Target: CRISPR-associated endoribonuclease Cas2 from Marichromatium, in the stretch modelled here: MARKQLFLLAYDIADDGRRNRVHREATDLGIALQYSVFLIPATVAEIDRFVVLIGGIIDQRADDIRVYPLPSRLEVWRRGRQSLPAGMALEMDGPLGDAVSRLVGNRELD
Starting binder, a nanobody numbered sequentially from its first residue: QVQLVESGGGSVQAGGSLRLSCAASGSIHRIYITGWYRQAPGKQRELVAAINTGGVTIYADFVKGRFTISRDNAKNTVYLQMNSLKPEDTAVYYCKAIERGPNPYRRLKFYWGQGTQVTVSS

Computed backbone of the complex, before any changes:
Amino acid sequence: MARKQLFLLAYDIADDGRRNRVHREATDLGIALQYSVFLIPATVAEIDRFVVLIGGIIDQRADDIRVYPLPSRLEVWRRGRQSLPAGMALEMDGPLGDAVSRLVGNRELD
Amino acid sequence: QVQLVESGGGSVQAGGSLRLSCAASGSIHRIYITGWYRQAPGKQRELVAAINTGGVTIYADFVKGRFTISRDNAKNTVYLQMNSLKPEDTAVYYCKAIERGPNPYRRLKFYWGQGTQVTVSS
């Protein structure tokens, strides 16, 4: 069974219709950190599938898509109103939240 | 720049077969996924199949084993073998290549071919 890891998806899509369709696909796979920025717990095959699916949606001349693999030990820094570990756990009950929490793991907060 | 040239489209009776080819040229060293998409009149483009440089394949659910994607690395060409064709497969088929940019930018770039018409008659 292929191993899940974390990816950071960021996009800037010019058209509202295309942006809504990409957002819908991203929400099915991951958790929004901001508008158009997602943490996605996925295997490489799953993230490649996402990329090919949105490839049918985007306009390559107007839109910018970026996907970064994240390290297995992720250090998270929080500032402002949203708190990632605690807020994520509270808002991410269910399979997606469990997958992300498992991959993020424990962190020292001194 | 990357150029993609599709070929192999045409007309066939229902139940027939066609093989589409997508030859890539130019600055192709960062292409890591190549795929086929289709668009029927009045419909949105949809994924058909894709393959990465490691040979991992992805198929849309409607393919149901009727289509097979493959690649020939020596020729920089990706093929779509289409068997058991149905009238609902009628569409323009587009090859698309996905480039992953270098660190630190990692911006995805998408290149389209010109499209090739596939027509399946009853």
């Amino acid at each position: 069974m292929a191993r899940k890891q974390l990816f950071l998806l960021a996009y800037d899509i010019a058209d509202d219709g295309r942006r809504n369709r990409v957002h819908r696909e991203a929400t099915d796979l991951g958790i929004a950190l901001q508008y158009s920025v997602f943490l996605i717990p996925a295997t490489v095959a799953e993230i490649d599938r996402f990329v090919v699916l949105i490839g049918g949606i985007i306009d390559q001349r107007a839109d910018d898509i970026r996907v970064y693999p994240l390290p297995s030990r992720l250090e998270v820094w929080r500032r402002g109103r949203q708190s990632l570990p605690a807020g994520m756990a509270l808002e991410m009950d269910g399979p997606l939240g469990d997958a992300v929490s498992r991959l993020v793991g424990n962190r020292e907060l001194d | 720049q990357v150029q993609l040239v599709e070929s192999g489209g045409g007309s066939v009776q229902a139940g027939g077969s066609l093989r589409l080819s997508c030859a890539a040229s130019g600055s192709i060293h960062r292409i890591y996924i190549t795929g086929w998409y289709r668009q029927a009149p009045g419909k949105q483009r949809e994924l058909v199949a894709a393959i990465n440089t490691g040979g991992v394949t992805i198929y849309a659910d409607f393919v149901k084993g009727r289509f097979t994607i493959s690649r020939d690395n020596a020729k920089n060409t990706v093929y779509l073998q289409m068997n058991s064709l149905k009238p609902e497969d009628t569409a323009v088929y587009y090859c698309k290549a996905i480039e992953r940019g270098p660190n630190p930018y990692r911006r995805l770039k998408f290149y389209w071919g010109q499209g090739t018409q596939v027509t399946v008659s009853s």
Every structure and every verdict on binding below is computed; nothing has been measured at the bench.

## Tyr59, Ile98 and Phe110

Before I put p.Tyr59Phe/p.Ile98Leu/p.Phe110Leu on the order sheet, tell me: does it hurt binding to the target?

Yes, binding is predicted to suffer badly, so the starting design remains the current lead. In that design, Ile98 and Phe110, both in CDR3, lie against a greasy patch of the target: Ile98 on Val51 and Val52, Phe110 on Val51, Gly55 and Ile58. Tyr59, in CDR2, only grazes the target's Arg49. The model can't place the new side chains reliably, so no contact explains the drop, and the three swaps can't be told apart.

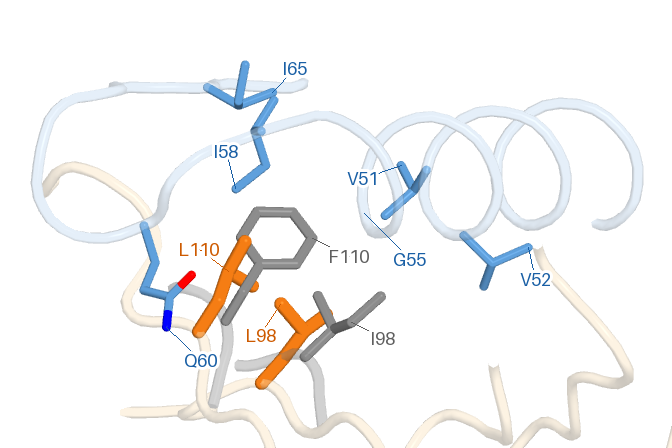
Close-up of p.Phe110Leu and p.Ile98Leu laid onto the earlier pose, with old side chains gray, new ones orange and target residues, including Val51, Val52, Gly55 and Ile58, blue. Each close-up shows one of several predicted models, with close polar atoms joined by dashes; the text counts only contacts that most of the models share.

## Tyr32

Summarise the binding consequence of the p.Tyr32Lys variant for the target.

Much reduced binding, by prediction; the current lead stays. Tyr32 sits in CDR1, lightly touching the target's Asp48 and Val51. A positive lysine near Asp48 might look attractive on charge alone, yet the model finds no dependable placement for it. The contacts therefore leave the loss unexplained.

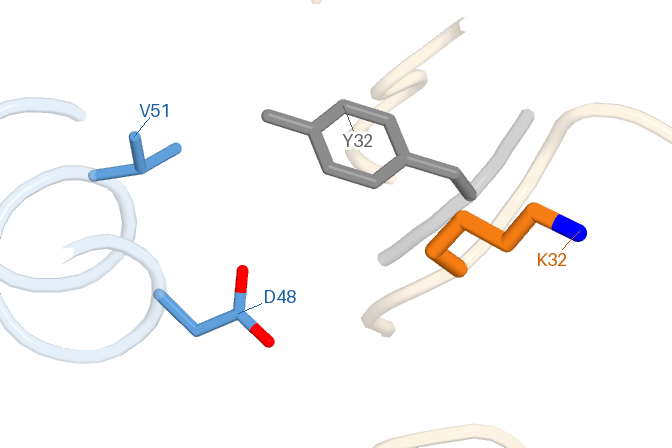
Close-up of p.Tyr32Lys near target residues Asp48 and Val51.

## Arg106

True or false: relative to the running best, p.Arg106Gly would favor binding to the target?

True, according to the prediction, and this candidate becomes the current lead. In CDR3, the Arg106 side chain hydrogen-bonds to the backbone of the target's Val67 and lies on Tyr68. Glycine gives up both contacts, but its own backbone now pairs with the backbone of Val67. A likely reason is size: with no bulky side chain to house, the loop can sit close to this strand.

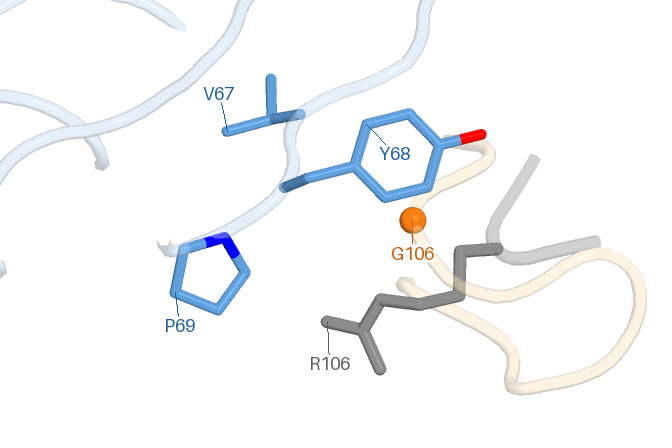
Close-up of p.Arg106Gly beside target residues Val67, Tyr68 and Pro69.

## Pro104

Does p.Pro104Asn make this binder a better binder?

Yes, it is predicted to, and the swap is carried forward. Pro104, in CDR3, rests on the target's Arg66; Asn104 makes no lasting contact of its own. The change shows up next door, where binder Tyr105 gives up a backbone hydrogen bond to Tyr68 and settles its side chain on Phe7 and Pro69. That aromatic ring on a nonpolar surface may account for the gain.

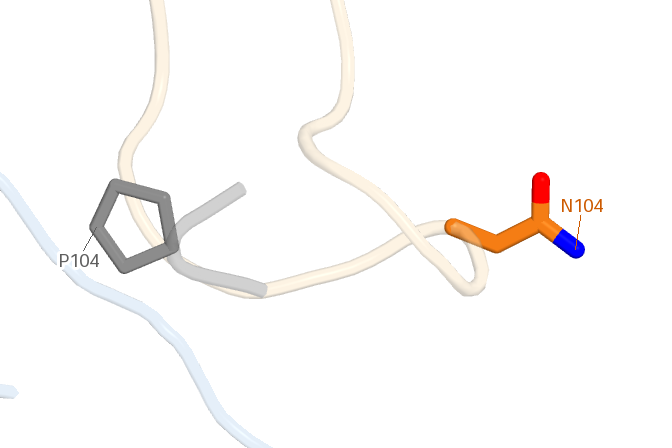
Close-up of p.Pro104Asn, with the old binder laid onto the new pose and no target residue near enough to draw.

## Ile98

Before I put p.Ile98Tyr on the order sheet, tell me: does it hurt binding to the target?

No, it's predicted to be essentially neutral, and the current lead stays. Ile98 covers the target's Val51 and Val52. Tyr98 still does, while adding Gly55 and a side-chain hydrogen bond to the backbone of Val52. Elsewhere, the binder's framework pays: Tyr37 leaves Gly55 and Gln44 loses its hydrogen bond to Arg21. Those gains and losses probably offset each other.

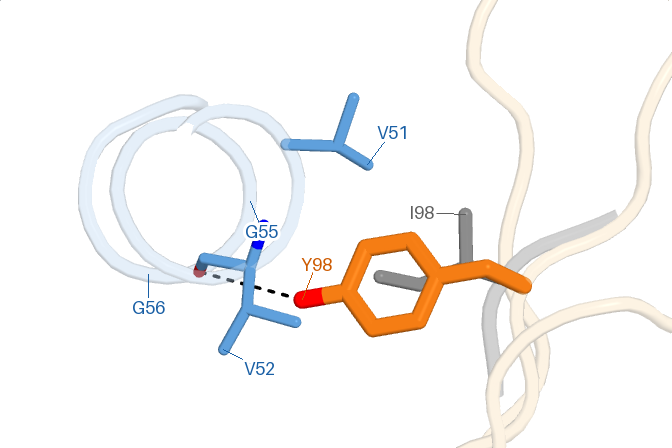
Close-up of p.Ile98Tyr against target residues Val51, Val52, Gly55 and Gly56.

## Asn52 and Val56

Summarise the binding consequence of the p.Asn52Thr/p.Val56Arg variant for the target.

Enhanced binding, the model predicts, and the pair joins the current lead. Both residues sit in CDR2, and neither holds a steady contact beforehand. Thr52 merely brushes the target's Asp48, whereas Arg56 forms a salt bridge with Asp48 and lies on Ala45. Opposite charges offer a plausible reason, though the two swaps arrive together and neither is tested alone.

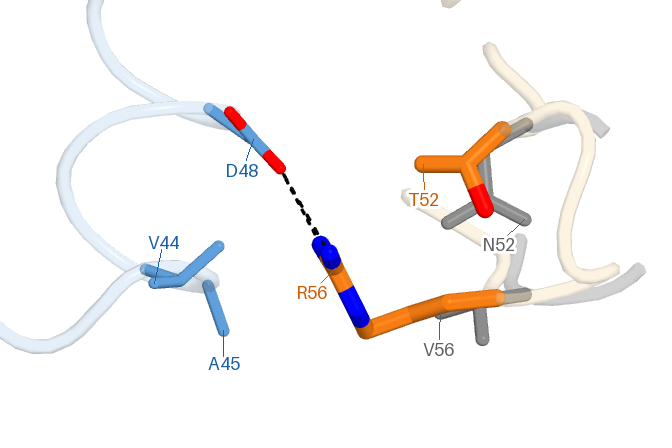
Close-up of p.Val56Arg and p.Asn52Thr near target residues Val44, Ala45 and Asp48.

## Tyr105 and Phe110

True or false: relative to the running best, p.Tyr105Ile/p.Phe110Ile would favor binding to the target?

False; it is predicted to disfavor binding strongly, and the current lead stays. Tyr105 in CDR3 now reaches the target's Phe7, Ile47, Val67 and Pro69 and hydrogen-bonds to Asp48. Ile105 keeps only Val67. Ile110 still covers Gly55 and Ile58 but exchanges Ile65 for Gln60. Isoleucine has no hydroxyl to bond Asp48, which may explain part of the loss; the pair leaves each share unknown.

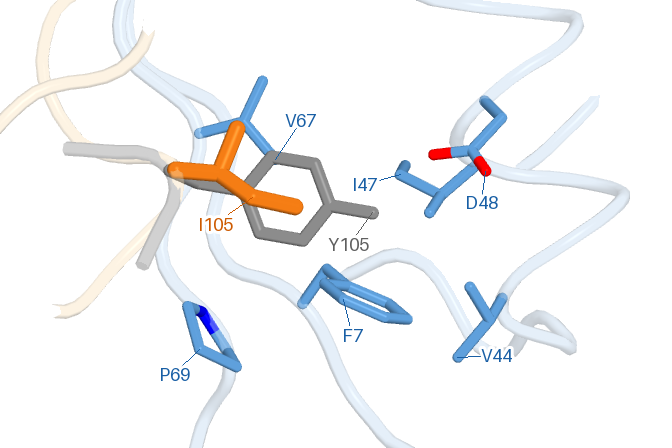
Close-up of p.Tyr105Ile among target residues including Phe7, Ile47, Asp48, Val67 and Pro69.

## Ala50 and Tyr105

Does p.Ala50Val/p.Tyr105Met make this binder a better binder?

No, a much worse one, by prediction, and the current lead stays. In CDR2, Val50 touches the target's Val52 just as Ala50 does. Met105 is left with Tyr68 alone, missing the nonpolar pocket and Asp48 that Tyr105 engages. Methionine lacks both ring and hydroxyl, a reasonable explanation, although a cost from the bulkier Val50 can't be excluded.

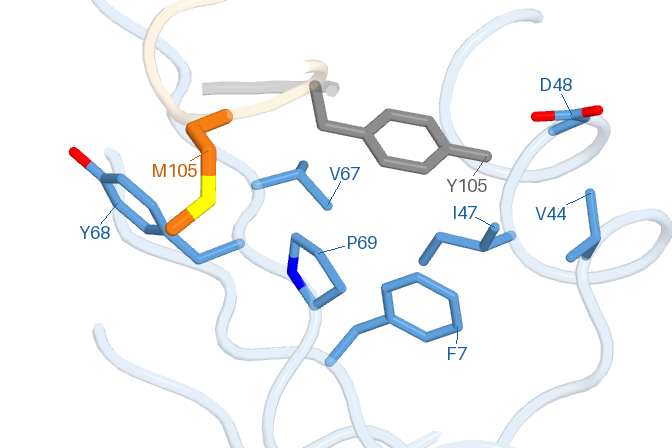
Close-up of p.Tyr105Met with target residues including Phe7, Ile47, Asp48, Val67, Tyr68 and Pro69.

## Asn103

Before I put p.Asn103Tyr on the order sheet, tell me: does it hurt binding to the target?

No, the prediction is roughly neutral, and the current lead is unchanged. Asn103, in CDR3, has no lasting contact with the target, and Tyr103 only skims Pro69. So slight a touch probably adds little, even from a large aromatic side chain.

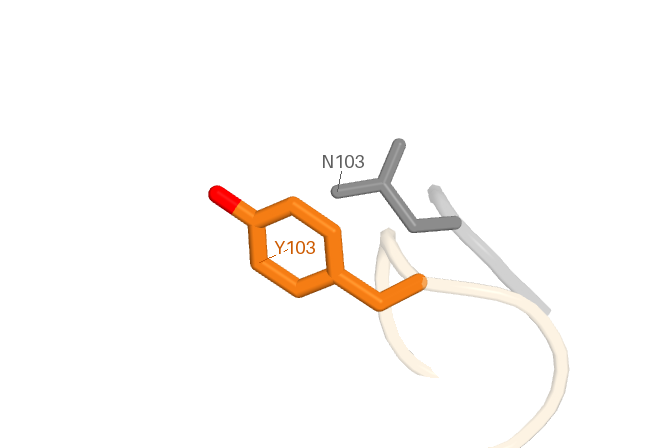
Close-up of p.Asn103Tyr, with no target residue near enough to draw.

## Ile33 and Ala50

Summarise the binding consequence of the p.Ile33Arg/p.Ala50Tyr variant for the target.

Sharply reduced binding, by prediction, so the current lead stays. Ile33 in CDR1 rests on the target's Asp48 and Val52, and Ala50 in CDR2 on Val52. Both replacements are much larger, and one is charged, which may not suit a snug nonpolar spot. That is only a guess, since the model has no trustworthy placement for either side chain.

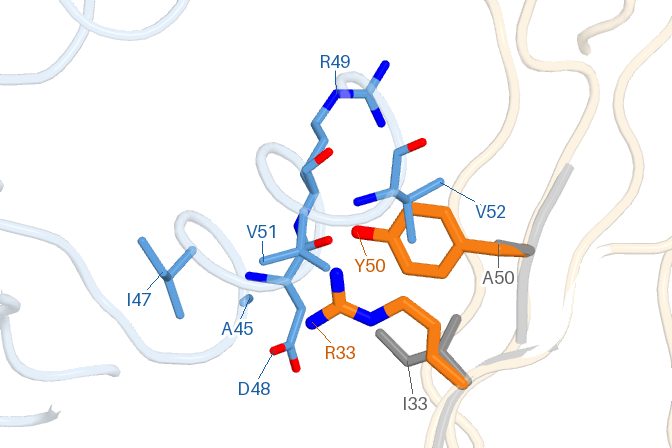
Close-up of p.Ile33Arg and p.Ala50Tyr laid onto the earlier pose, near target residues including Asp48, Arg49, Val51 and Val52.

## Ile58, Tyr105 and Gly106

True or false: relative to the running best, p.Ile58Gln/p.Tyr105Phe/p.Gly106Glu would favor binding to the target?

False; binding is predicted to fall steeply, and the current lead stays. Gln58, in CDR2, keeps Ile58's contact with the target's Arg49 and adds Val52. Glu106 preserves the backbone pairing with Val67. Phe105, however, touches only Tyr68, and without a hydroxyl it cannot bond Asp48. That is the clearest loss, but three swaps together prevent a firm assignment.

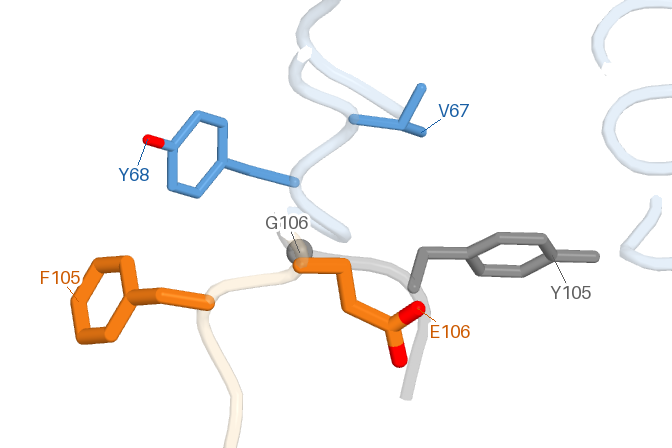
Close-up of p.Tyr105Phe and p.Gly106Glu, with the old binder laid onto the new pose, near target residues Val67 and Tyr68.

## Ile98 and Leu108

Does p.Ile98His/p.Leu108Met make this binder a better binder?

No, a worse one, the prediction says, and the current lead stays. His98 holds the target's Val52 but loses Val51. Met108, also in CDR3, keeps Val51, Ile65 and the backbone pairing with Ile65, and adds Ile54. Histidine's polarity may suit the valines less well than isoleucine does, though the paired swap leaves this open.

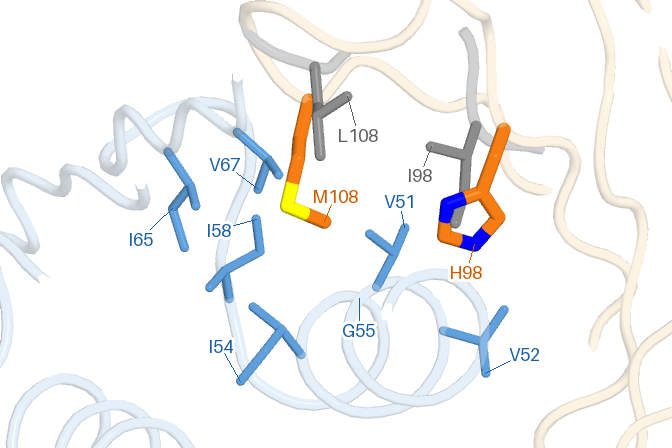
Close-up of p.Leu108Met and p.Ile98His among target residues including Val51, Val52, Ile54 and Ile65.

## Gly101

Before I put p.Gly101Ser on the order sheet, tell me: does it hurt binding to the target?

No, it's predicted to make about no difference, and the current lead stays. This CDR3 position has no steady contact with the target as glycine or as serine, which fits the flat result.

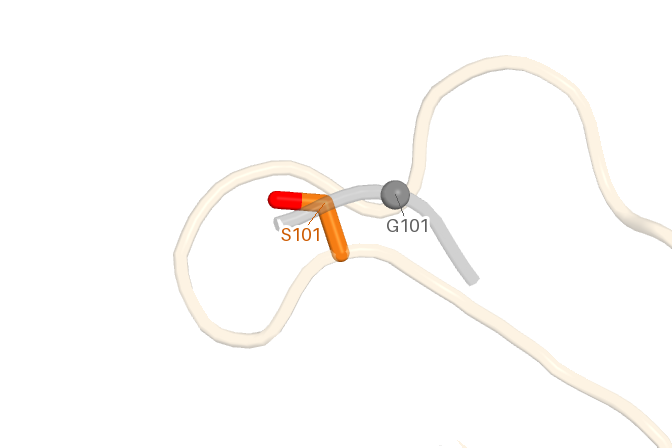
Close-up of p.Gly101Ser, with no target residue near enough to draw.

## Ile98 and Gly106

Summarise the binding consequence of the p.Ile98Ala/p.Gly106Gln variant for the target.

Reduced binding, by prediction; the current lead stays. Ala98 is too small to keep Ile98's hold on the target's Val51 and Val52. Gln106 lies on Tyr68, but the backbone pairing with Val67 disappears. Either loss could matter, and the candidate doesn't separate them.

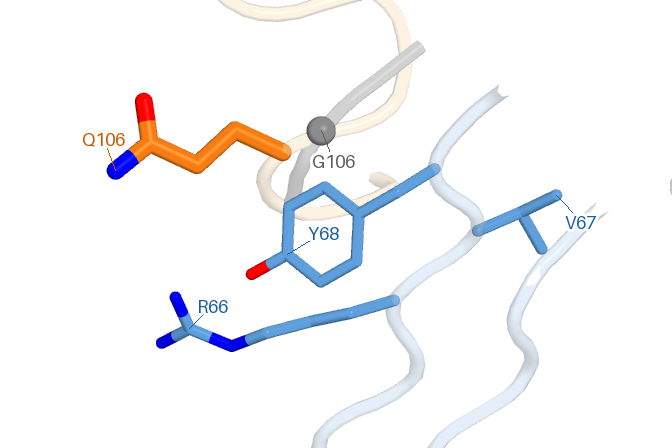
Close-up of p.Gly106Gln beside target residues Arg66, Val67 and Tyr68.

## His29, Tyr32 and Lys109

True or false: relative to the running best, p.His29Ser/p.Tyr32Phe/p.Lys109Arg would favor binding to the target?

True, the model predicts, and all three swaps enter the current lead. Yet the contacts don't show why. Position 29 in CDR1 and position 109 in CDR3 have no steady contact before or after, and Phe32 grazes the target's Asp48 and Val51 as Tyr32 does. Several contacts elsewhere even vanish, including Arg107's packing on Asp64.

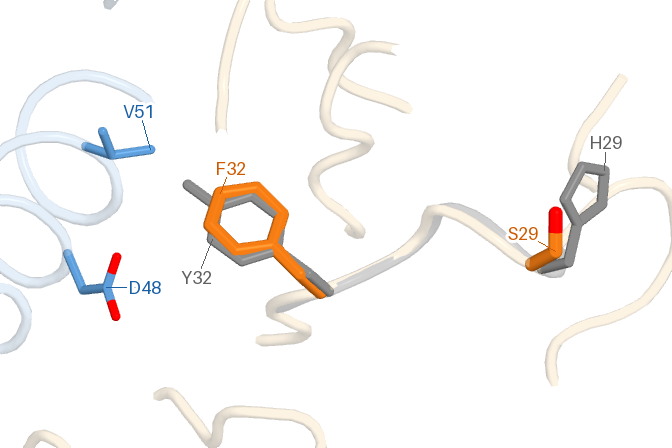
Close-up of p.Tyr32Phe and p.His29Ser near target residues Asp48 and Val51.

## Phe32

Does p.Phe32Leu make this binder a better binder?

No, a worse one, by prediction, and the current lead stands. Leu32 still grazes the target's Asp48 but no longer reaches Val51. Leucine has no aromatic ring, which may be what this spot misses.

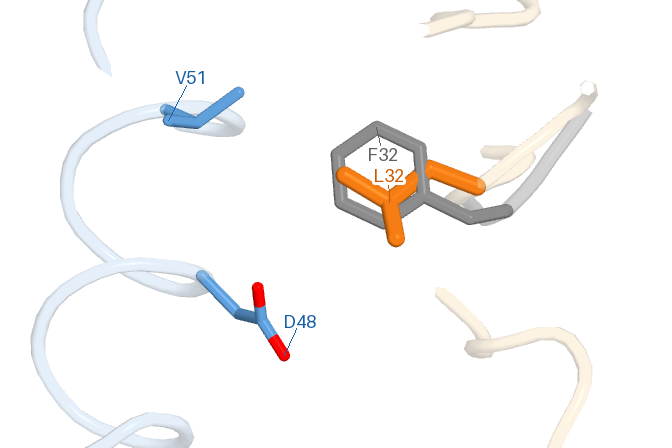
Close-up of p.Phe32Leu near target residues Asp48 and Val51.

## What this target wants

Which design comes out ahead overall? The one carrying p.His29Ser, p.Tyr32Phe, p.Asn52Thr, p.Val56Arg, p.Pro104Asn, p.Arg106Gly and p.Lys109Arg, predicted to bind far better than the start.

Best design overall: QVQLVESGGGSVQAGGSLRLSCAASGSISRIFITGWYRQAPGKQRELVAAITTGGRTIYADFVKGRFTISRDNAKNTVYLQMNSLKPEDTAVYYCKAIERGPNNYGRLRFYWGQGTQVTVSS

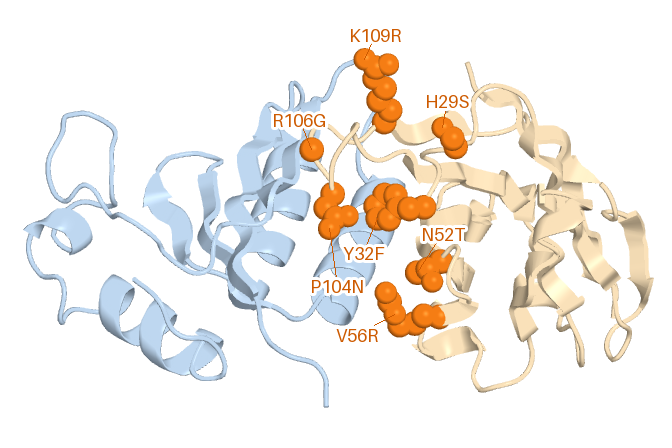
The whole final complex, with the target pale blue, the binder pale orange and the side chains that differ from the start as orange spheres.

What does Cas2 ask of a binder here? The predictions favor a nonpolar core facing the target's Val51, Val52, Gly55 and Ile58. Binder position 98 wants a side chain big enough to cover the valines: isoleucine and tyrosine do about equally well, while alanine and histidine appear only in losing pairs. Phe110 looks worth keeping, though its replacements were never tested alone. Beside Val52, Ile33 and the small Ala50 are the safer choices.

At position 105, keep tyrosine: its ring meets Phe7, Ile47, Val67 and Pro69 while it also bonds Asp48, and every candidate replacing it fares far worse, always alongside other swaps. Position 32 favors an aromatic side chain over lysine or leucine. Arginine at 56 suits Asp48's negative charge, with its separate credit unproven.

Along the target's edge strand, glycine at 106 is favored over arginine, and its backbone pairing with Val67 is worth protecting. Arg107 pairs with Asp64, despite Arg66's like charge nearby. Positions 101 and 103 seem tolerant, so they offer little to gain from the swaps tried.